Nanobody design against a YlbF family regulator

The target was a YlbF family regulator from Thermoactinomyces, possibly a single domain of it: MVNPYDHAHQLARSIRASQQYLEVKEAKRKLEENPKFREMLDKFTEKRLQMQTLYLQGKQPSPEQSEEMEKLSTAIQGVPAITAYLQAEERLIFLLQDLQRIIMEPVEDIFGKEMK

The starting nanobody, numbered sequentially along its chain: QVQLVESGGGLVQAGGSLRLSCTASGYISGLRALAWYRQAPGKERELVAAILILGETIYADSVKGRFTISRDNTKNTVSLQMDSLKPEDTAVYYCNALVFSLKTGRFEQFWGQGTQVTVSS

Computed backbone of the complex, before any changes:
């Protein structure tokens, strides 16, 4: 039996049953019990993305931008529901990155070894 | 202290392939963006490819469809598969890590020393 689509669907079911997925799901549920915490997380996430974009463009954040990010981080650290979500999210992201690598590995030797 | 070490550069004929690898020594806690930059003689350093902090991949237009960035979290590596190489790809390639610390609220950048890629016609 060699049907990658059937195995891909099985993989998706395994992701939904994984500890990483279930931890994010539970952390998200707890976070959303307080809409204020969700709003804090959204602001933090947006600012972190803006800062990442600056660095990718070869720029540095202004002192005001850096101070704002530090203040948001301090506020977030005071909210266990938000920090639990961020930690769970991190573990899920790493799982997905590893799975993507495993899926792509079989074809890398074809494309990376072109005959001349 | 985190140190990035590139490997895999060298001389290759046009149309050929190379795989660059970058290994981080030391522990990196938290989410990070991993990137490859390059700098040709007389030019500014430019972004080639990145895996962003939340996992999205981006590529410079000049390398789309030819280069593939990947990471292996178990080996603490980021790699750049470079196919269909052109003389214009000749440059020093640099590995970059951008790490966000929730504890401090700060980003920190780490750079490798660079590895030379030369594509002859």
């Amino acid at each position: 039996m060699v049907n990658p689509y059937d195995h891909a669907h099985q993989l998706a079911r395994s992701i939904r049953a994984s500890q990483q997925y279930l931890e994010v799901k539970e952390a998200k549920r707890k976070l959303e019990e307080n809409p204020k915490f969700r709003e804090m997380l959204d602001k933090f996430t947006e600012k972190r993305l803006q800062m990442q974009t600056l660095y990718l463009q070869g720029k540095q954040p202004s002192p005001e931008q850096s101070e704002e990010m530090e203040k948001l981080s301090t506020a977030i650290q005071g909210v266990p529901a938000i920090t639990a979500y961020l930690q769970a999210e991190e573990r899920l992201i790493f799982l997905l990155q590893d799975l993507q690598r495993i899926i792509m590995e079989p074809v890398e030797d074809i494309f990376g070894k072109e005959m001349k | 202290q985190v140190q990035l070490v590139e490997s895999g550069g060298g001389l290759v004929q046009a149309g050929g392939s190379l795989r660059l690898s970058c290994t981080a020594s030391g522990y990196i806690s938290g989410l990070r963006a991993l990137a490859w930059y390059r700098q040709a003689p007389g030019k500014e350093r430019e972004l080639v490819a990145a895996i962003l902090i939340l996992g999205e991949t981006i590529y410079a237009d000049s390398v789309k469809g030819r280069f593939t960035i990947s990471r292996d979290n178990t080996k603490n590596t980021v790699s750049l598969q470079m196919d269909s190489l052109k003389p214009e790809d000749t440059a020093v390639y640099y590995c970059n890590a951008l790490v966000f610390s929730l504890k401090t609220g700060r980003f920190e950048q780490f750079w490798g020393q660079g590895t030379q890629v030369t594509v002859s016609s």

All structures and binding effects here are computed estimates that only experiments could confirm.

When p.Ile28Leu/p.Ile53Arg was modeled in the starting binder, the complex was stabilized, and this variant became the template. Position 28 in CDR1 had no stable contact either way. In CDR2, Ile53 had rested against the target's Arg48 and Gln52. Arg53 instead formed a salt bridge with Glu89 and a hydrogen bond to the Leu86 backbone, despite lying near the positive Arg48. Pairing with the acid plausibly drove the gain, although the mutations were not separated here.

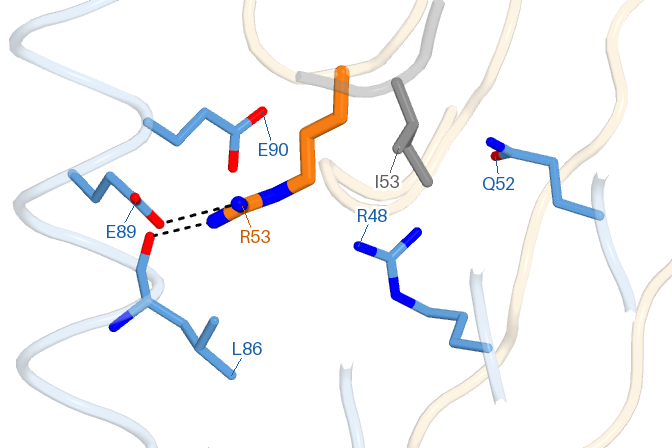
Position 53 in p.Ile53Arg, with the old side chain gray, the new one orange, and target Arg48, Gln52, Leu86 and Glu89 blue. In every panel, a dashed line is a polar contact in that particular model; the text follows the consensus of the predictions, so the two can differ.

Per the model, p.Leu98Asn/p.Leu102Ser probably impaired recognition of the target severely, and it was dropped. Both leucines belonged to CDR3, with Leu98 against the target's Gln52, Tyr55 and Leu56, and Leu102 against Phe44, Ser73 and Gln77. The variant could not be placed reliably, so its contacts were unknown. Small polar side chains may have removed too much hydrophobic surface.

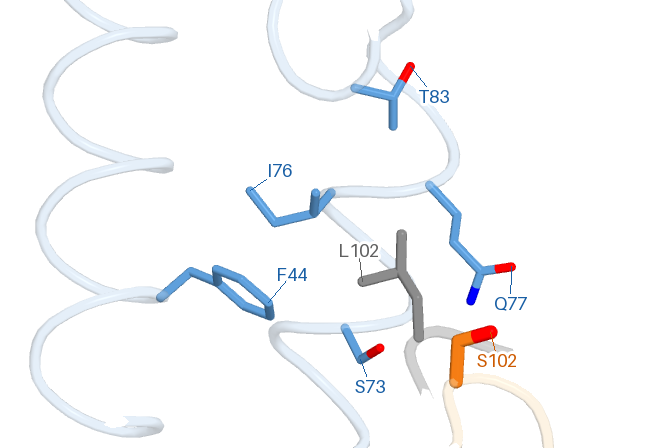
The p.Leu102Ser mutation, laid onto the template's pose, with target Phe44, Ser73, Ile76 and Gln77.

Next came p.Phe107Gln in CDR3, whose predicted binding was far weaker than the template's. Phe107 had lain among the target's Arg48, Met51, Gln52 and Tyr55. Glutamine still touched Met51 and Tyr55 and hydrogen-bonded to the Met51 backbone, but lost Arg48 and Gln52. A polar bond was apparently a poor exchange for a broad aromatic face.

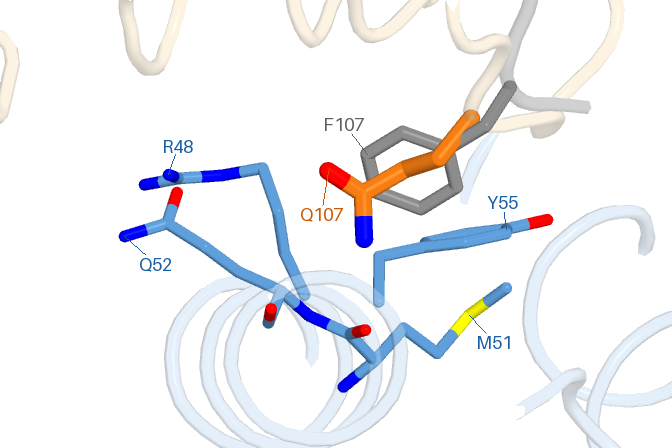
The p.Phe107Gln mutation with target Arg48, Met51, Gln52 and Tyr55.

In CDR2, p.Ala50Leu was expected to weaken binding and was not kept. Alanine already reached the target's Leu56, and leucine found no further partner. The binder's Arg32 also lost its salt bridge to target Glu90. Extra bulk may have nudged the loops, though the contacts gave no clear cause.

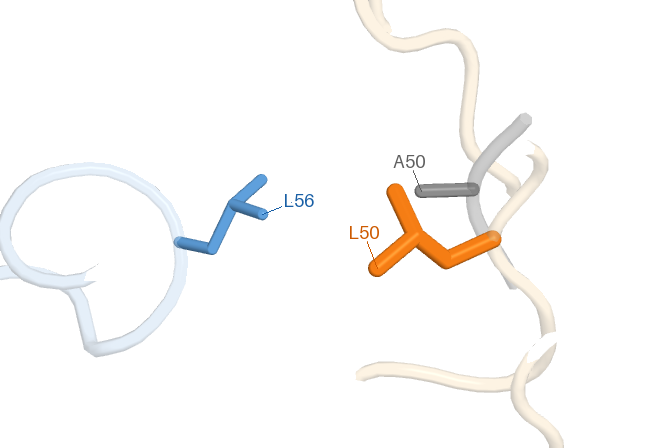
The p.Ala50Leu mutation beside target Leu56.

If the binder underwent p.Leu98Thr/p.Leu102Met, its complex was predicted to form less readily, so the template stood. Thr98 retained the target's Tyr55 but no longer reached Gln52 or Leu56. Met102 kept Phe44, Gln77 and the backbone hydrogen bonds, exchanging side-chain contact with Ser73 for Ile76. The shorter residue at 98 seemed the likelier liability, but it was never tested alone.

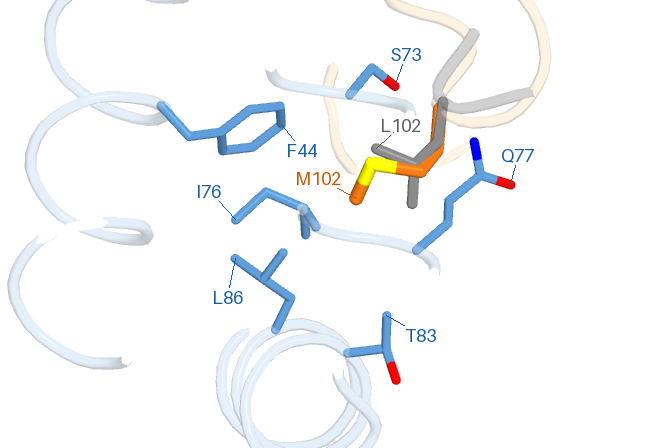
The p.Leu102Met mutation with target Phe44, Ser73, Ile76 and Gln77.

Basically, p.Leu54Tyr/p.Leu102Thr left predicted binding where it was, and it was not adopted. In CDR2, Tyr54 stayed against the target's Ile93 and turned leucine's contact with Glu89 into a hydrogen bond. Thr102 kept its backbone bonds to Ser73 and Gln77 but lost the side-chain packing, including Phe44. The binder also shifted, so a gain may have masked a loss.

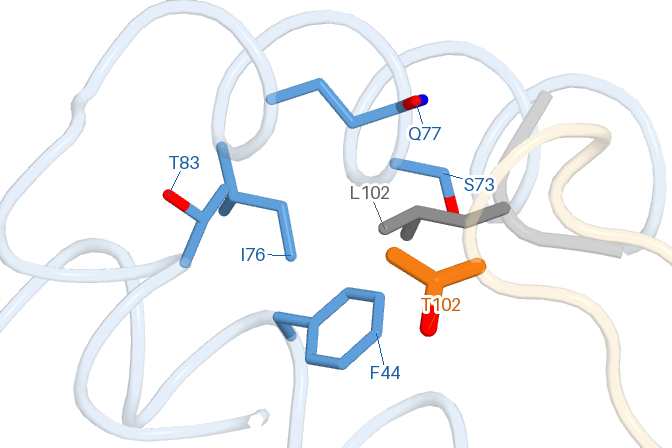
The p.Leu102Thr mutation with target Phe44, Ser73 and Gln77.

When p.Arg32Gly/p.Val99Leu was modeled, the complex was about as stable as before, and the template was retained. In CDR1, Gly32 gave up the salt bridge to the target's Glu90 and only grazed Arg48 and Gln52. Position 99 in CDR3 had no consistent partner with either residue. The bridge therefore looked dispensable.

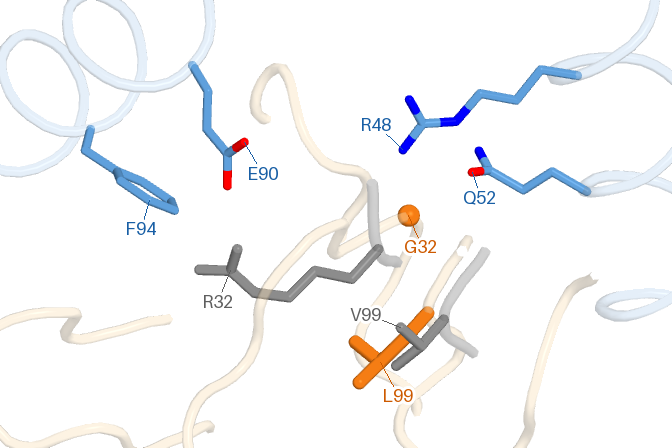
The p.Arg32Gly/p.Val99Leu mutations, shown with target Arg48, Gln52, Glu90 and Phe94.

Per the model, p.Leu31Lys/p.Gly55Asp probably left recognition intact, and neither mutation was carried forward. In CDR1, Leu31 had touched the target's Arg48, whereas lysine lay against Glu90 without a salt bridge. In CDR2, Gly55 had skimmed Ile93 and Gln97, and aspartate reached Gln100. Neither new charge formed an ion pair, perhaps explaining the lack of gain.

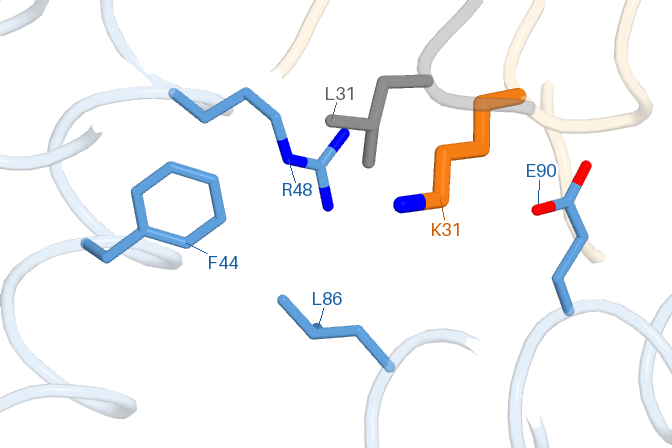
The p.Leu31Lys mutation with target Arg48 and Glu90.

For p.Arg53Leu/p.Phe100Asp, computed binding was far weaker than the template's. Leu53 touched the target's Ile93 and made a backbone bond to Gln97, but could not pair with Glu89. In CDR3, Phe100 had contacted Phe44, Arg48, Met69 and Ser73, while aspartate held only Arg48, now with a salt bridge. That bridge evidently could not offset losing both the ring and the arginine, whose shares remained unresolved.

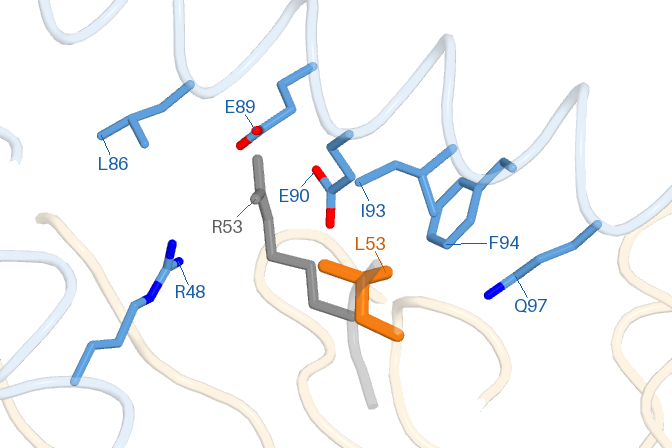
The p.Arg53Leu mutation with target Arg48, Leu86, Glu89, Ile93 and Gln97.

The CDR2 mutation p.Ile58Val was expected to leave binding as it was, and it was set aside. Isoleucine had only brushed the target's Leu56, and the shorter valine made no lasting contact. So marginal a contact probably contributed little.

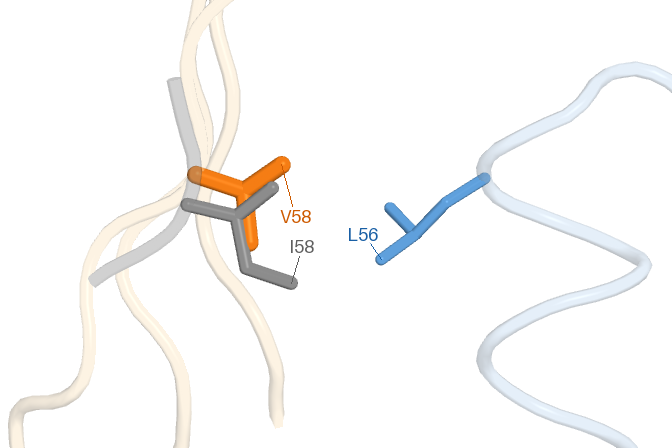
The p.Ile58Val mutation near target Leu56.

With p.Leu31Gly/p.Arg32Gly, the complex was predicted to form about as readily, and the template stayed. The contacts with the target's Arg48 and Glu90 disappeared, and both glycines just grazed Gln52. The binder shifted, its Tyr27 hydrogen-bonding to Glu90 and its Arg53 meeting Ile93 and Gln97. Such rearrangement may have compensated for the missing side chains.

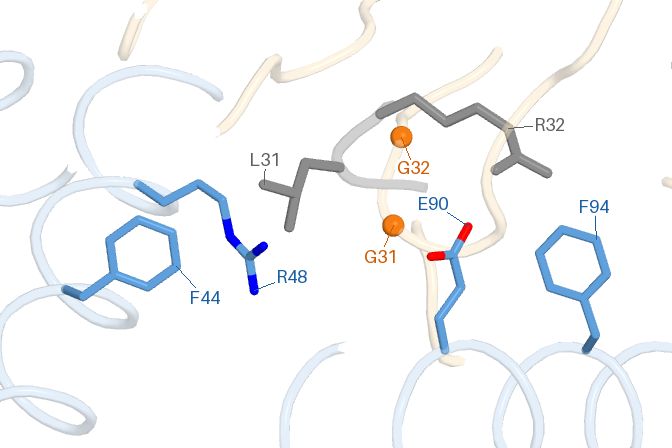
The p.Leu31Gly/p.Arg32Gly mutations with target Phe44, Arg48, Glu90 and Phe94.

Basically, p.Ser29Gly/p.Arg32Tyr pushed predicted binding downward, and it was discarded. Position 29 in CDR1 went from no stable contact to brushing the target's Glu90. Tyr32 replaced the Glu90 bridge with packing and a hydrogen bond at Arg48. Since losing that bridge had been tolerated, the bulky ring or a more flexible loop was the likelier cause.

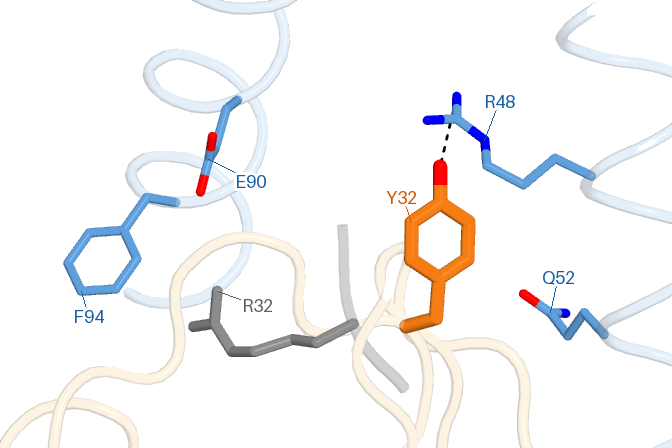
The p.Arg32Tyr mutation with target Arg48, Gln52 and Glu90.

When p.Arg32Leu was modeled, the complex was stabilized, and this variant became the new template. Leu32 gave up the Glu90 bridge and settled against the target's Arg48 and Gln52. The binder's Arg53 lost its bond to Leu86 but gained packing with Ile93 and a backbone bond to Gln97. A medium aliphatic side chain may have suited the nonpolar stems of Arg48 and Gln52, covering more than glycine without tyrosine's bulk.

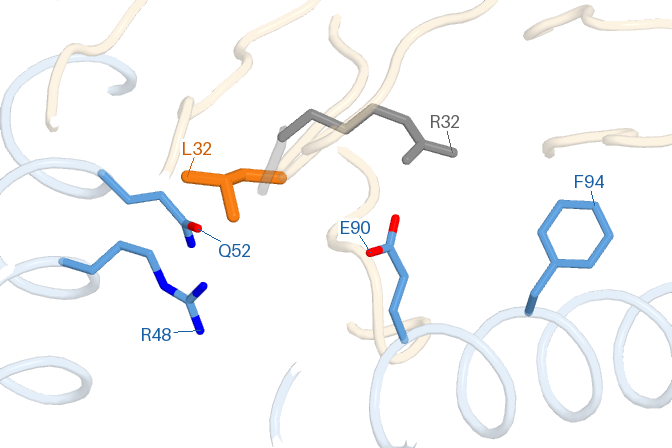
The p.Arg32Leu mutation with target Arg48, Gln52 and Glu90.

Per the model, p.Glu108Ser probably left recognition unchanged, and it was not taken up. Neither residue at this CDR3 position engaged the target consistently, so the charge seemed to matter little.

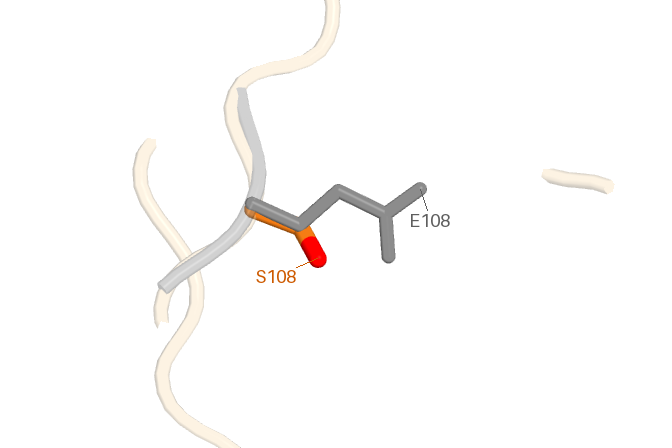
The p.Glu108Ser mutation, with no target residue close enough to draw.

The p.Tyr27Arg variant had predicted binding on par with the template's and did not replace it. In CDR1, Tyr27 had grazed the target's Glu90. Arginine lay against Phe94 instead, while the binder's framework Asn73 lost its contact with that ring. One contact apparently substituted for another.

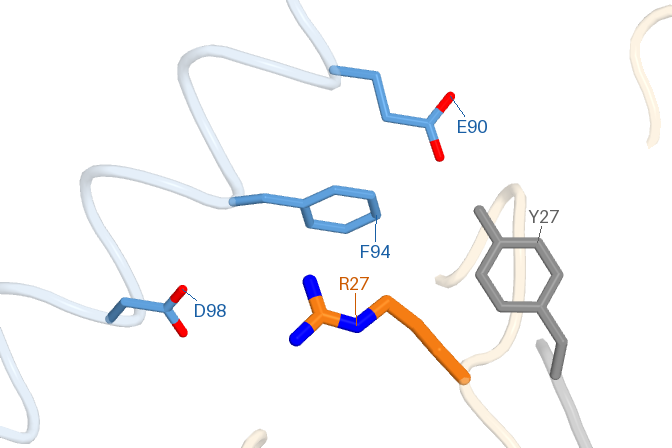
The p.Tyr27Arg mutation with target Glu90, Phe94 and Asp98.

In CDR3, p.Gln109Leu was expected to make no real difference to binding, and glutamine was kept. Both side chains leaned on the target's Tyr55, suggesting that this contact did not depend on polarity.

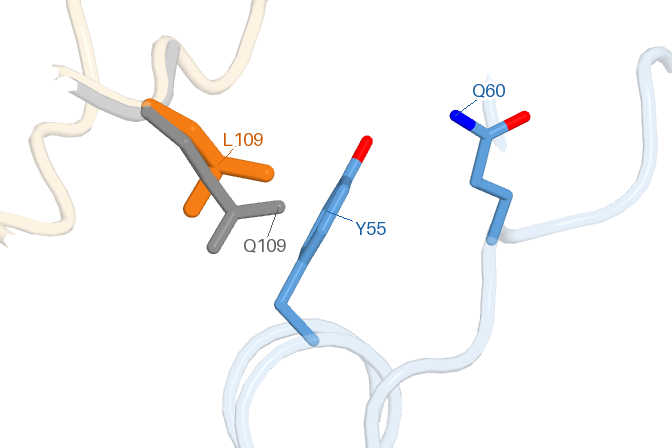
The p.Gln109Leu mutation with target Tyr55 and Gln60.

If the binder underwent p.Leu52Ile/p.Leu102Gly, its complex was predicted to form less readily, and the template held. Position 52 in CDR2 made only glancing contacts, with the target's Gln52 and Leu56 and, as isoleucine, also Gln97. Gly102 kept its backbone bond to Gln77 but lost all packing with Phe44, Ser73, Ile76 and Gln77, and the binder's Lys103 lost its own backbone bond to Gln77. Removing the side chain probably loosened the loop, although threonine had been tolerated in another pairing.

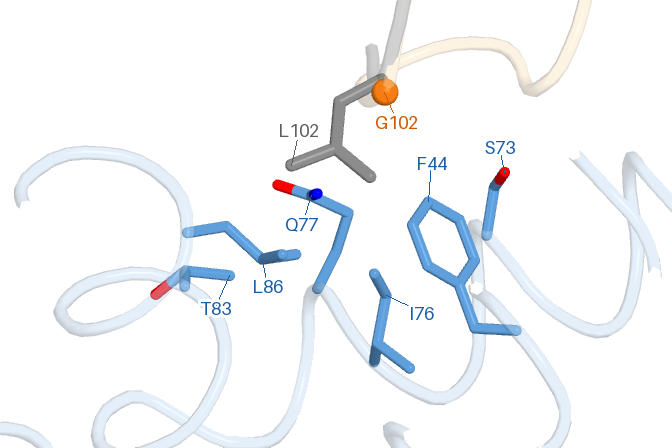
The p.Leu102Gly mutation with target Phe44, Ser73, Ile76 and Gln77.

Basically, p.Leu54Ile/p.Phe107Trp pushed predicted binding sharply downward, and it was rejected. Ile54 lost the target's Ile93 and merely brushed Gln97. Trp107 kept Met51 and Tyr55 but left Arg48 and Met69 for the target's Leu54, Gln60 and Pro61. The larger ring may not have fitted where phenylalanine sat, though the lost Ile93 contact could also have contributed.

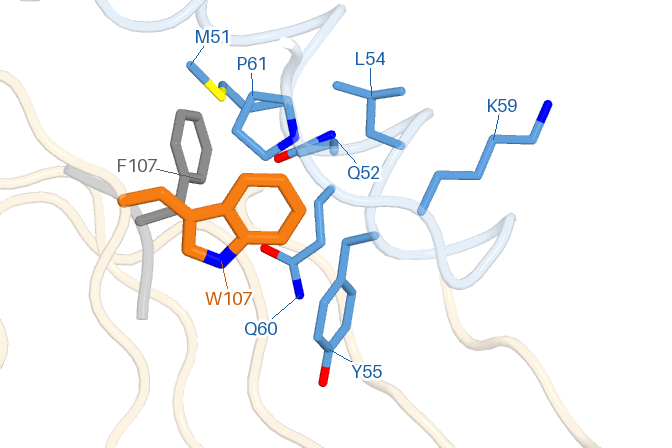
The p.Phe107Trp mutation with target Met51, Leu54, Tyr55, Gln60 and Pro61.

When p.Arg53Ile was modeled, the complex was destabilized, so arginine stayed. This reversion preserved the contact with the target's Ile93 and the backbone bond to Gln97, but removed the Glu89 salt bridge. Made alone, it supported arginine as the source of the first step's gain, and suggested that pairing with Glu89 outweighed repulsion from Arg48.

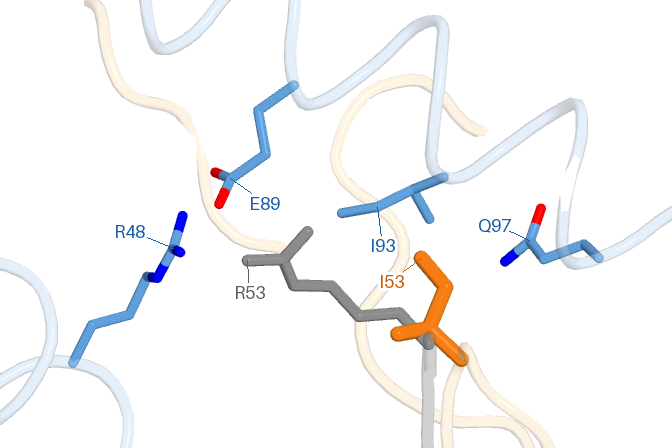
The p.Arg53Ile mutation with target Arg48, Glu89, Ile93 and Gln97.

The best design carried p.Ile28Leu/p.Arg32Leu/p.Ile53Arg and was predicted to bind better than the start, with a confidently modeled interface: QVQLVESGGGLVQAGGSLRLSCTASGYLSGLLALAWYRQAPGKERELVAAILRLGETIYADSVKGRFTISRDNTKNTVSLQMDSLKPEDTAVYYCNALVFSLKTGRFEQFWGQGTQVTVSS

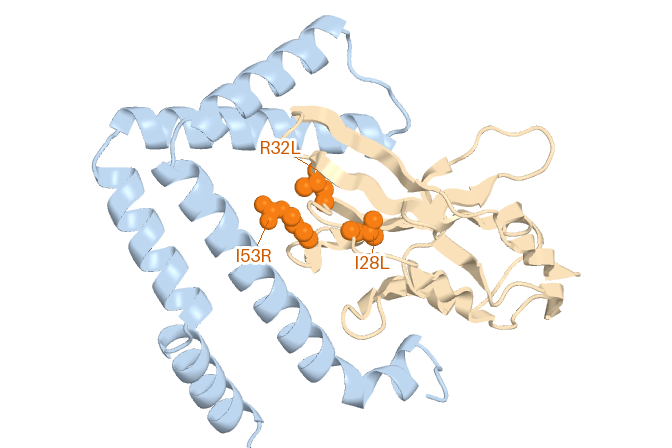
The final complex, with the target pale blue, the binder pale orange and side chains that differ from the start as orange spheres.

Overall, the predictions favored hydrophobic CDR3 side chains across the target's Phe44, Arg48, Met51, Tyr55 and Met69. Phe107 had the most direct support, while the case for Leu98, Phe100 and Leu102 rested on paired mutations. Outside CDR3, they favored a medium aliphatic residue at binder position 32, against target Arg48 and Gln52, and arginine at 53, paired with Glu89. Binder Leu54 covered target Ile93, as tyrosine also could. The binder's Arg106 bridge to Glu70, Asp72 bridge to Arg101 and Asn73 bond to Gln97 were present but untested.

The predictions argued against shrinking the CDR3 hydrophobes or making them polar, enlarging Ala50 and, less certainly, placing tryptophan at 107 or tyrosine at 32. Mutations at binder positions 27, 31, 55, 58, 99, 108 and 109 offered little, and the salt bridge to target Glu90 did not appear worth protecting.